The target is a glutaredoxin from Bacillaceae: MKPVSEIIIYTNEQCGFCKQQLDWMRKNGIHYTIKDVKNNEEHRSELIKFGARGTPFTIIKTGSEEHKVLGFNKAKLEKLLL

The starting design is a 77-residue minibinder: SARAFVRMMNDIADDVYDNLDSNLDPQQDAFYNYLDLLEMEYVGKNRRLKRIMRRLKRRIKRRLRRVIRRKKAAAAQ

Backbone model:
Amino acid sequence: MKPVSEIIIYTNEQCGFCKQQLDWMRKNGIHYTIKDVKNNEEHRSELIKFGARGTPFTIIKTGSEEHKVLGFNKAKLEKLLL
Amino acid sequence: SARAFVRMMNDIADDVYDNLDSNLDPQQDAFYNYLDLLEMEYVGKNRRLKRIMRRLKRRIKRRLRRVIRRKKAAAAQ
Repeated sequence: MKPVSEIIIYTNEQCGFCKQQLDWMRKNGIHYTIKDVKNNEEHRSELIKFGARGTPFTIIKTGSEEHKVLGFNKAKLEKLLL
Repeated sequence: SARAFVRMMNDIADDVYDNLDSNLDPQQDAFYNYLDLLEMEYVGKNRRLKRIMRRLKRRIKRRLRRVIRRKKAAAAQ
């Protein structure tokens, strides 16, 4: 059993797949924290420092593990969250 | 410097071309968004770097489209 303790999404909410991912998460009752990368310079610098190669970028924390998902990879998100 | 910026951009793009997974369209979109963020972070209002960035984005996007087309064709086998 791998309980999810935190979900963080680095996003520019205006991007099309960003909107699609957030809509999908809401419809599935998934709770998350948004880090806006367009208007928040600190969040943008964090994303770049991570070496993440885009948005939406989702970090899913389960116990001592972190799972990172680049883009709206619905199949991977379903596997990790549903 | 402009040379360091160009090296960084090419290194980032090469990493993306070489590490695409099967989730191609969302990754392409994610990277296009990332190019805009890199422009905001490193180019800002510098007009020389903006001109360089426009040319880099065109080249990078063109190559990424070709890489994705090839991967989609291979997956259709």

At one end of the site, a target helix presents R44, S45 and I48. The target's R53, G54 and T55 form a loop across the middle, and its F17 and the stretch from L70 to N73 make up the other end. The binder lays its second helix along this surface, while its first helix meets target R53. All structures and outcomes here are computed, and none has been checked by experiment. Each mutant is made from, and compared with, the best design so far, called the reference.

The first mutant carries D29Q, in the binder's second helix, where the aspartate rests against target F17. In the prediction, D29Q seems to diminish affinity sharply. The mutant cannot be placed reliably on the target, so there are no new contacts to read. Glutamine is longer and uncharged, and either difference could be responsible.

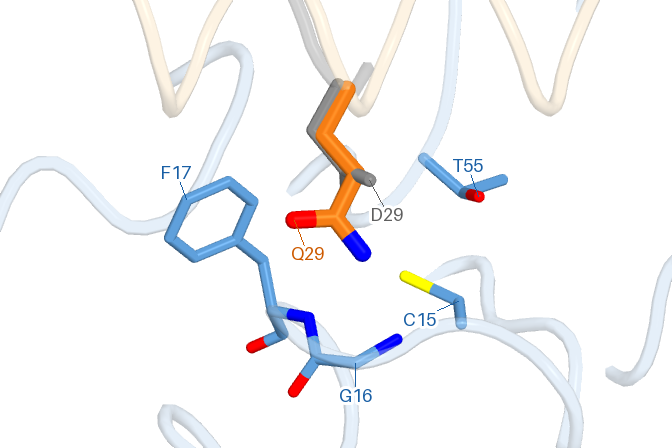
Binder edit D29Q, with the old side chain in gray, the new one in orange, and target C15, G16, F17 and T55 in blue. In every panel, a dashed line is a polar contact in that particular model; the discussion ignores those that don't recur across predictions.

N23T changes the loop between the binder's first two helices, where the asparagine touches target N73. Applied to this binder, it is predicted to be highly detrimental to binding. Threonine still reaches N73, but hydrogen bonds disappear between binder A30 and target T55, and between binder Y34 and target R53. A branched side chain may reshape the loop and shift the helix that follows.

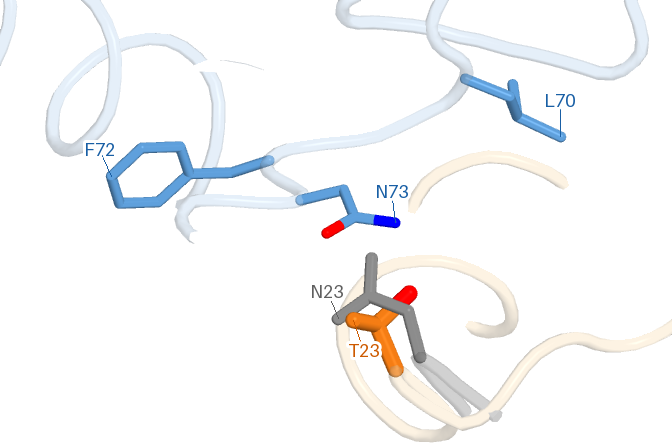
Binder edit N23T, with target L70, F72 and N73.

D25M replaces an aspartate at the start of the second helix that only grazes target F17. Its predicted effect on binding, judged against the reference, is a reduction. Methionine makes no more of F17, while binder A30 loses its hold on target T55 and binder N33 loses its bond to that residue's backbone. Acidic residues often stabilize the first turn of a helix, which may be the role lost here.

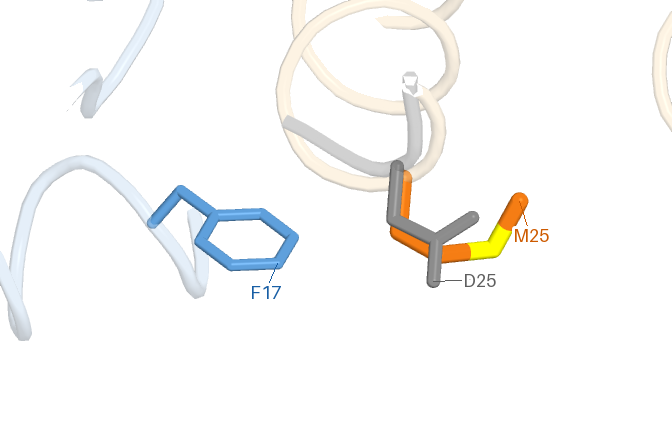
Binder edit D25M beside target F17.

The next mutant pairs D21E, at a loop residue that brushes target N73, with L38G, at a second-helix leucine lying against target I48. Modeling suggests that the binder loses much of its affinity, and no dependable bound arrangement emerges. Glycine removes a hydrophobic side chain and loosens helices, making it the likelier cause, although neither edit is tested alone.

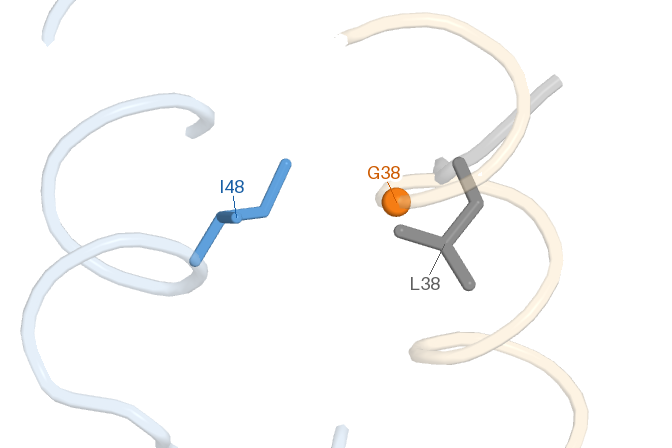
Binder edit L38G beside target I48.

E41Q alters a binder glutamate that forms a salt bridge with target R44, hydrogen-bonds to S45 and touches I48, but also lies near the target's own E41. When it is introduced into the reference, predicted binding is essentially unchanged. Glutamine hydrogen-bonds to both R44 and S45 and keeps the I48 contact. Relief from charge repulsion may offset the lost salt bridge. The edit is not kept.

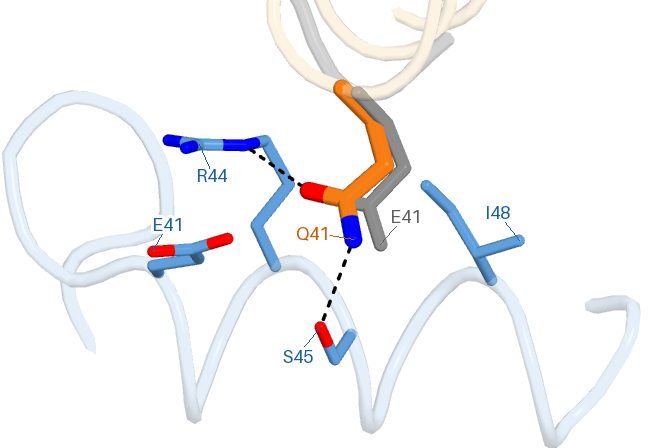
Binder edit E41Q, with target E41, R44, S45 and I48.

I12E and N23L together replace a first-helix isoleucine that leans on target R53 and the loop asparagine next to target N73. The pair seems to diminish modeled affinity greatly, leaving the binder's position uncertain. Glutamate could in principle pair with R53, but it gives up a nonpolar surface suited to the arginine's long stem. Leucine might separately disturb the loop.

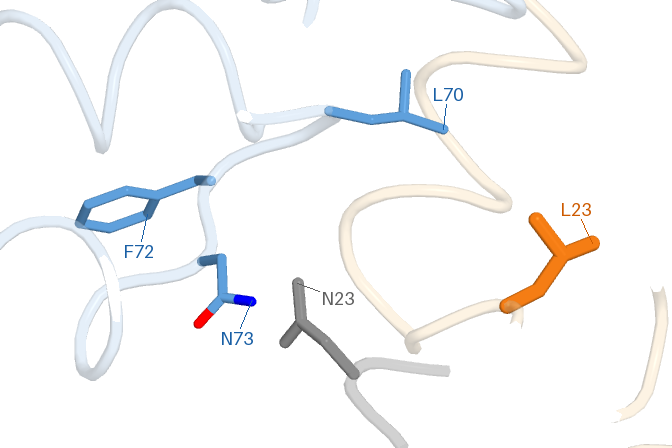
Binder edit N23L, laid onto the earlier design's pose, with target L70, F72 and N73.

I12F puts an aromatic ring in place of that same isoleucine against target R53. For this binder, the edit is predicted to be very detrimental. Phenylalanine finds no lasting contact with the target, and the hydrogen bonds from binder A30 to target T55 and from binder Y34 to R53 are lost. Shape probably matters here, since being hydrophobic is not enough.

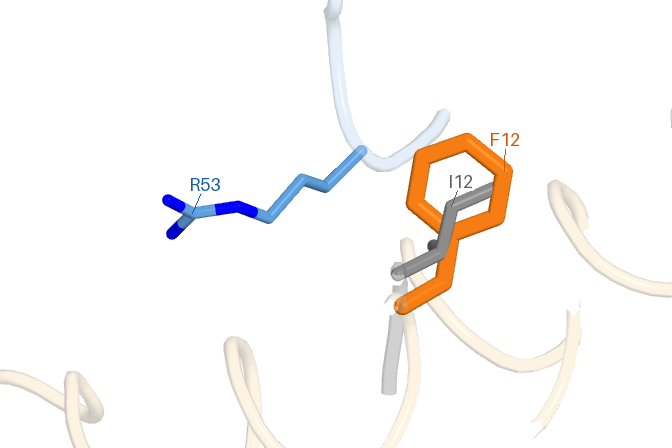
Binder edit I12F beside target R53.

P26N and A30G both fall early in the second helix. The proline sits against target F17 and F72, while the alanine touches target G54, T55 and L70 and shares a backbone hydrogen bond with T55. Their computed effect on binding, judged against the reference, is an improvement, and both are carried forward.

Binder N26 keeps the proline's partners, adds target G71 and hydrogen-bonds to the backbone of F72. Binder G30 retains only the backbone bond. Elsewhere, binder Y34 gains target L47, while binder N23 leaves target N73 and binder N33 loses its hydrogen bonds to T55. A new polar anchor and one less methyl group may let the helix settle differently, but this mutant cannot divide the credit.

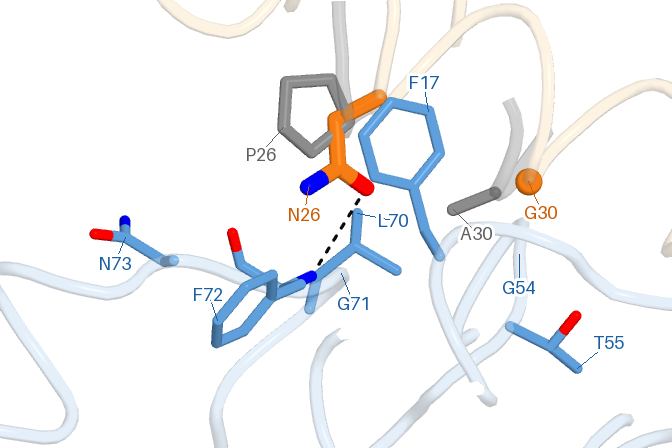
Binder edits P26N and A30G, with target F17, G54, T55 and L70 to N73.

Q28R changes a second-helix glutamine that has no consistent partner on the target. Modeling suggests that the binder gains affinity, and this mutant becomes the reference. Arginine has no consistent partner either, so the contacts do not explain the gain. An effect on helix stability or longer-range electrostatics is possible.

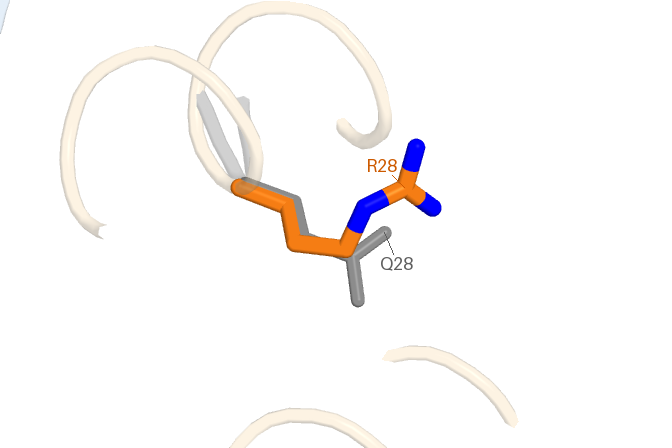
Binder edit Q28R, with no target residue near enough to be drawn.

Q27E and L37F replace a glutamine that skims target L70 and a leucine nestled against target V37 and R44. When they enter the reference, predicted binding is severely weakened, and no trustworthy complex forms. The ring may be too bulky for the leucine's space, or the new negative charge may be unwelcome near L70. The two effects cannot be separated.

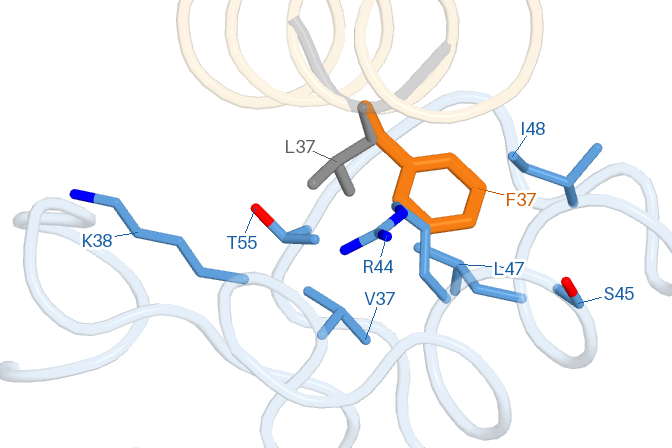
Binder edit L37F, laid onto the earlier design's pose, with target residues including V37, K38 and R44.

G30A restores the original alanine where binder glycine makes its backbone hydrogen bond with target T55. The edit seems to diminish computed affinity. Yet the bond survives, alanine touches target G54 and L70, and binder N33 gains contact with target C15 and a bond to the T55 backbone. More contacts need not mean a better interface. This reversal shows that the predictions favor glycine in its own right here, perhaps because it lets the helix lie closer to the target loop.

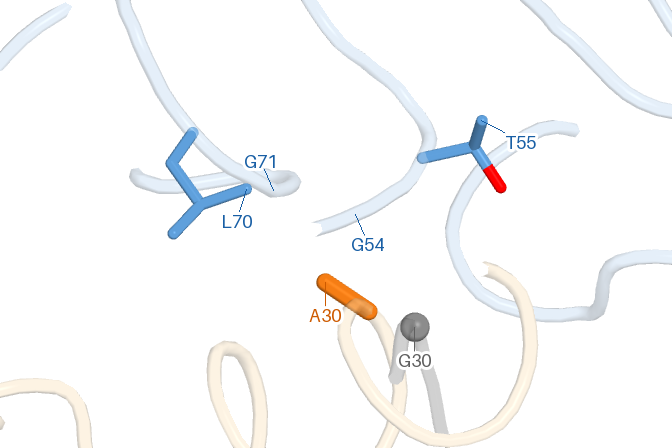
Binder edit G30A, with target G54, T55, L70 and G71.

Y34M and Y42I exchange two aromatic residues of the second helix. The first spreads over target L47, I48, R53 and G54, and the second meets I48. Applied to this binder, the pair is predicted to be strongly detrimental, with no reliable docking. Neither replacement offers a broad, flat ring. The wider reach of Y34 makes its loss the main suspect, though that is not isolated.

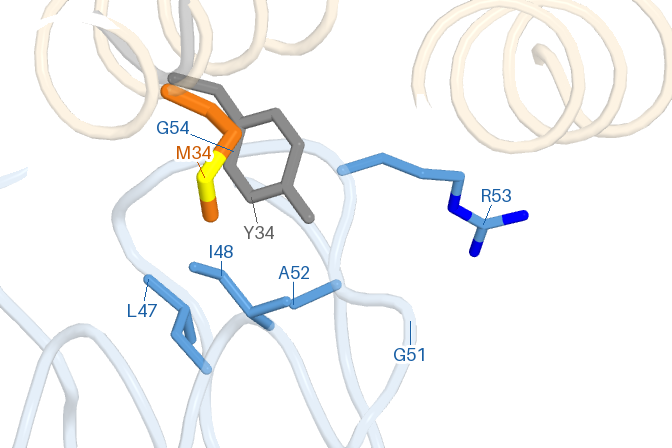
Binder edit Y34M, with target L47, I48 and G51 to G54.

L37E puts an acid where the binder's leucine meets target V37 and R44. Its expected effect on binding, against the reference, is a large reduction, and the binder has no well-defined placement. A nearby arginine does not guarantee a useful salt bridge. The leucine probably covers valine and the nonpolar part of arginine, where burying a charge would be costly.

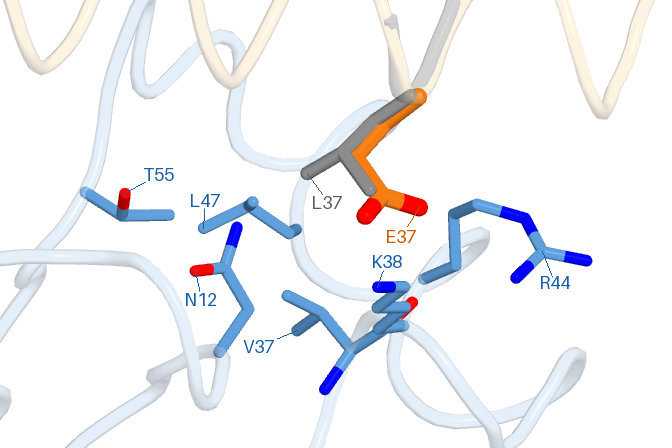
Binder edit L37E, laid onto the earlier design's pose, with target residues including V37, R44 and L47.

G30D adds a charged side chain at the binder's backbone link to target T55. Modeling suggests a steep loss of affinity, with no convincing bound structure. As with alanine, crowding is a plausible reason, and aspartate would also have to shed water to fit against the target loop.

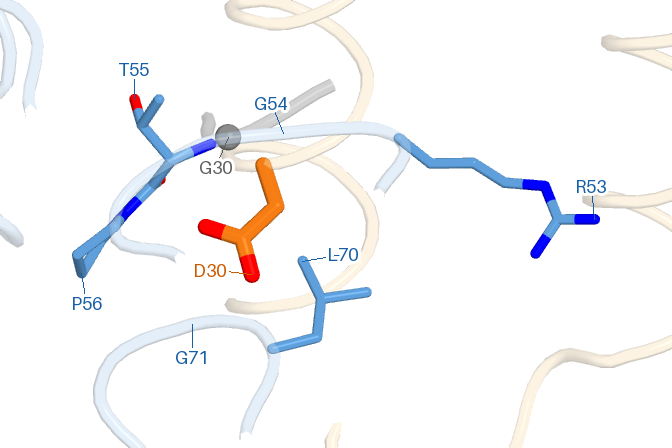
Binder edit G30D, with target R53 to P56, L70 and G71.

D25E lengthens the binder aspartate at the fringe of target F17. When it is introduced, modeled binding stays about the same, and the reference stands. Glutamate also makes only glancing contact. Set beside the earlier methionine, this suggests that negative charge or polarity matters more here than exact length.

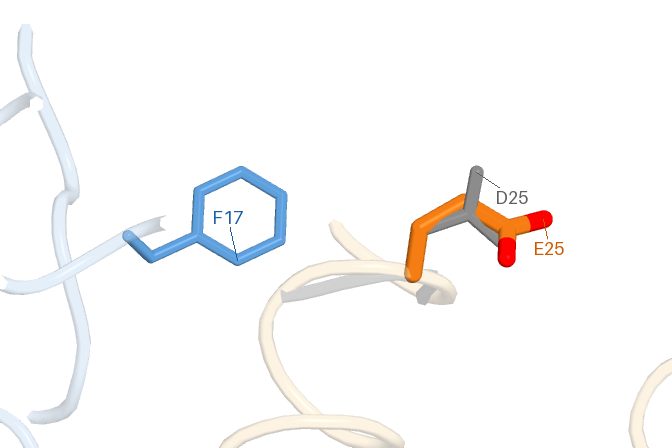
Binder edit D25E beside target F17.

Q27R replaces the binder glutamine that only just reaches target L70. It seems to enhance predicted affinity, and it joins the reference. Arginine now lies properly against L70, probably using the hydrocarbon part of its long side chain. Its positive charge may also help, though no salt bridge appears.

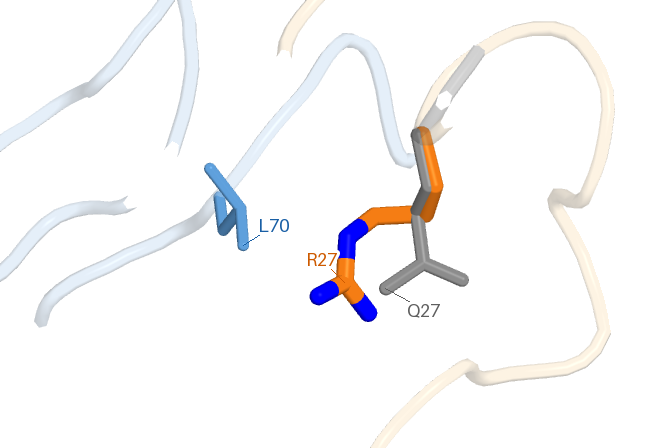
Binder edit Q27R beside target L70.

N26E changes the binder asparagine that contacts target F17, G71 and F72 and bonds to the F72 backbone. Applied to this binder, it is predicted to be neutral, so asparagine stays. Glutamate keeps F17, G71 and the hydrogen bond, but no longer nestles against F72. The bond that both residues make may matter more than their charge.

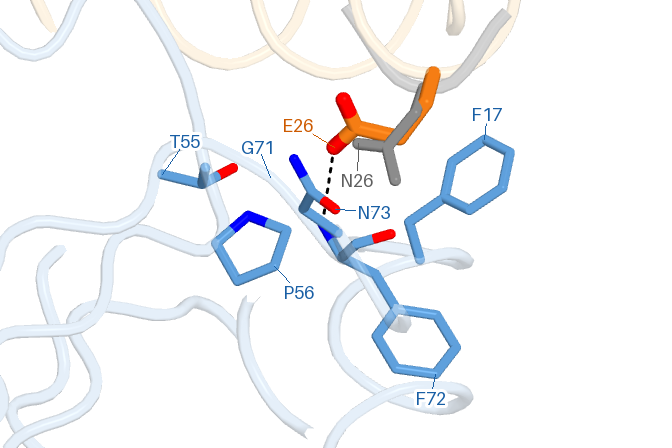
Binder edit N26E, with target residues including F17, G71 and F72.

G30A now comes with E41K, altering both the glycine bonded to target T55 and the binder glutamate that engages target R44, S45 and I48. Their predicted effect on binding, judged against the reference, is a large reduction. Alanine keeps the backbone bond and touches target G54. Lysine keeps the S45 hydrogen bond and I48 contact, but the salt bridge is gone, and binder Y34 loses target A52. Alanine alone cost less in an earlier reference, so a positive charge beside R44 probably adds to the penalty.

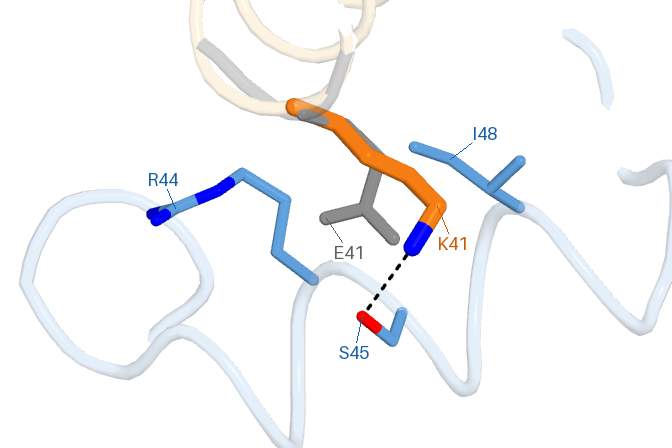
Binder edit E41K, with target R44, S45 and I48.

R27P and E41Q replace the binder arginine on target L70 and the glutamate paired with target R44. Modeling suggests that the binder loses a great deal of affinity. Proline makes no stable contact, and neighboring binder N26 lets go of target G71 and F72, hydrogen bond included. Glutamine still bonds to R44 and touches target I48. Since E41Q alone was neutral in the starting design, proline is the likelier cause, perhaps by distorting the start of the helix.

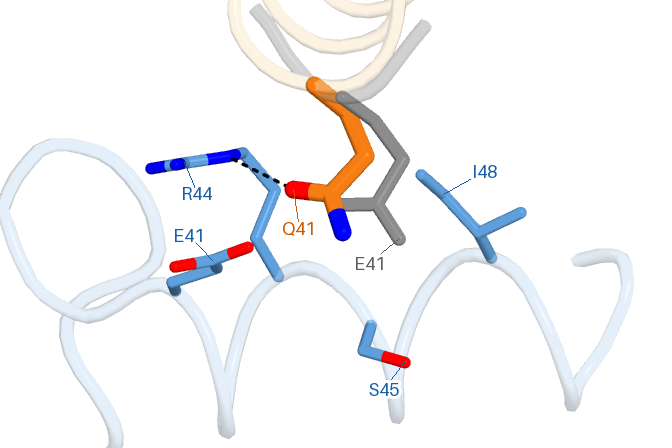
Binder edit E41Q, with target E41, R44, S45 and I48.

The best design overall carries P26N, Q27R, Q28R and A30G. It has a confidently modeled interface and is predicted to bind far better than the starting design.

Its sequence is: SARAFVRMMNDIADDVYDNLDSNLDNRRDGFYNYLDLLEMEYVGKNRRLKRIMRRLKRRIKRRLRRVIRRKKAAAAQ

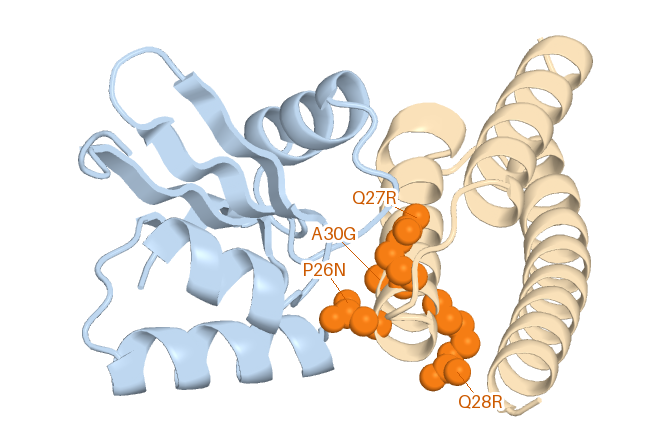
The whole final complex, with the target in pale blue, the binder in pale orange and side chains that differ from the start as orange spheres.

Against this target, the predictions favor a helix that hydrogen-bonds, backbone to backbone, with target T55. Glycine at binder position 30 suits that approach better than alanine and far better than aspartate. Nearby, they favor asparagine or glutamate at binder position 26, each able to bond to the target F72 backbone, and arginine at 27 to lie along target L70. Arginine at binder position 28 also helps, for reasons the contacts do not reveal. Beside target F17, the preference is for an acidic residue at binder position 25 and aspartate at 29.

Farther along, the favored designs cover target V37, L47 and I48 with binder Y34, L37, L38 and Y42, though much of that evidence comes from paired edits. Binder position 41 accepts glutamate or glutamine to engage target R44 and S45. On the first helix, binder I12 and V16 rest on target R53 while binder D15 forms a salt bridge with it.

The predictions argue against a ring at binder position 12, threonine in the loop at 23, and acids at 30 or 37. With less certainty, they also warn against proline at 27, lysine at 41, and stripping away the aromatic and hydrophobic side chains that surround target I48.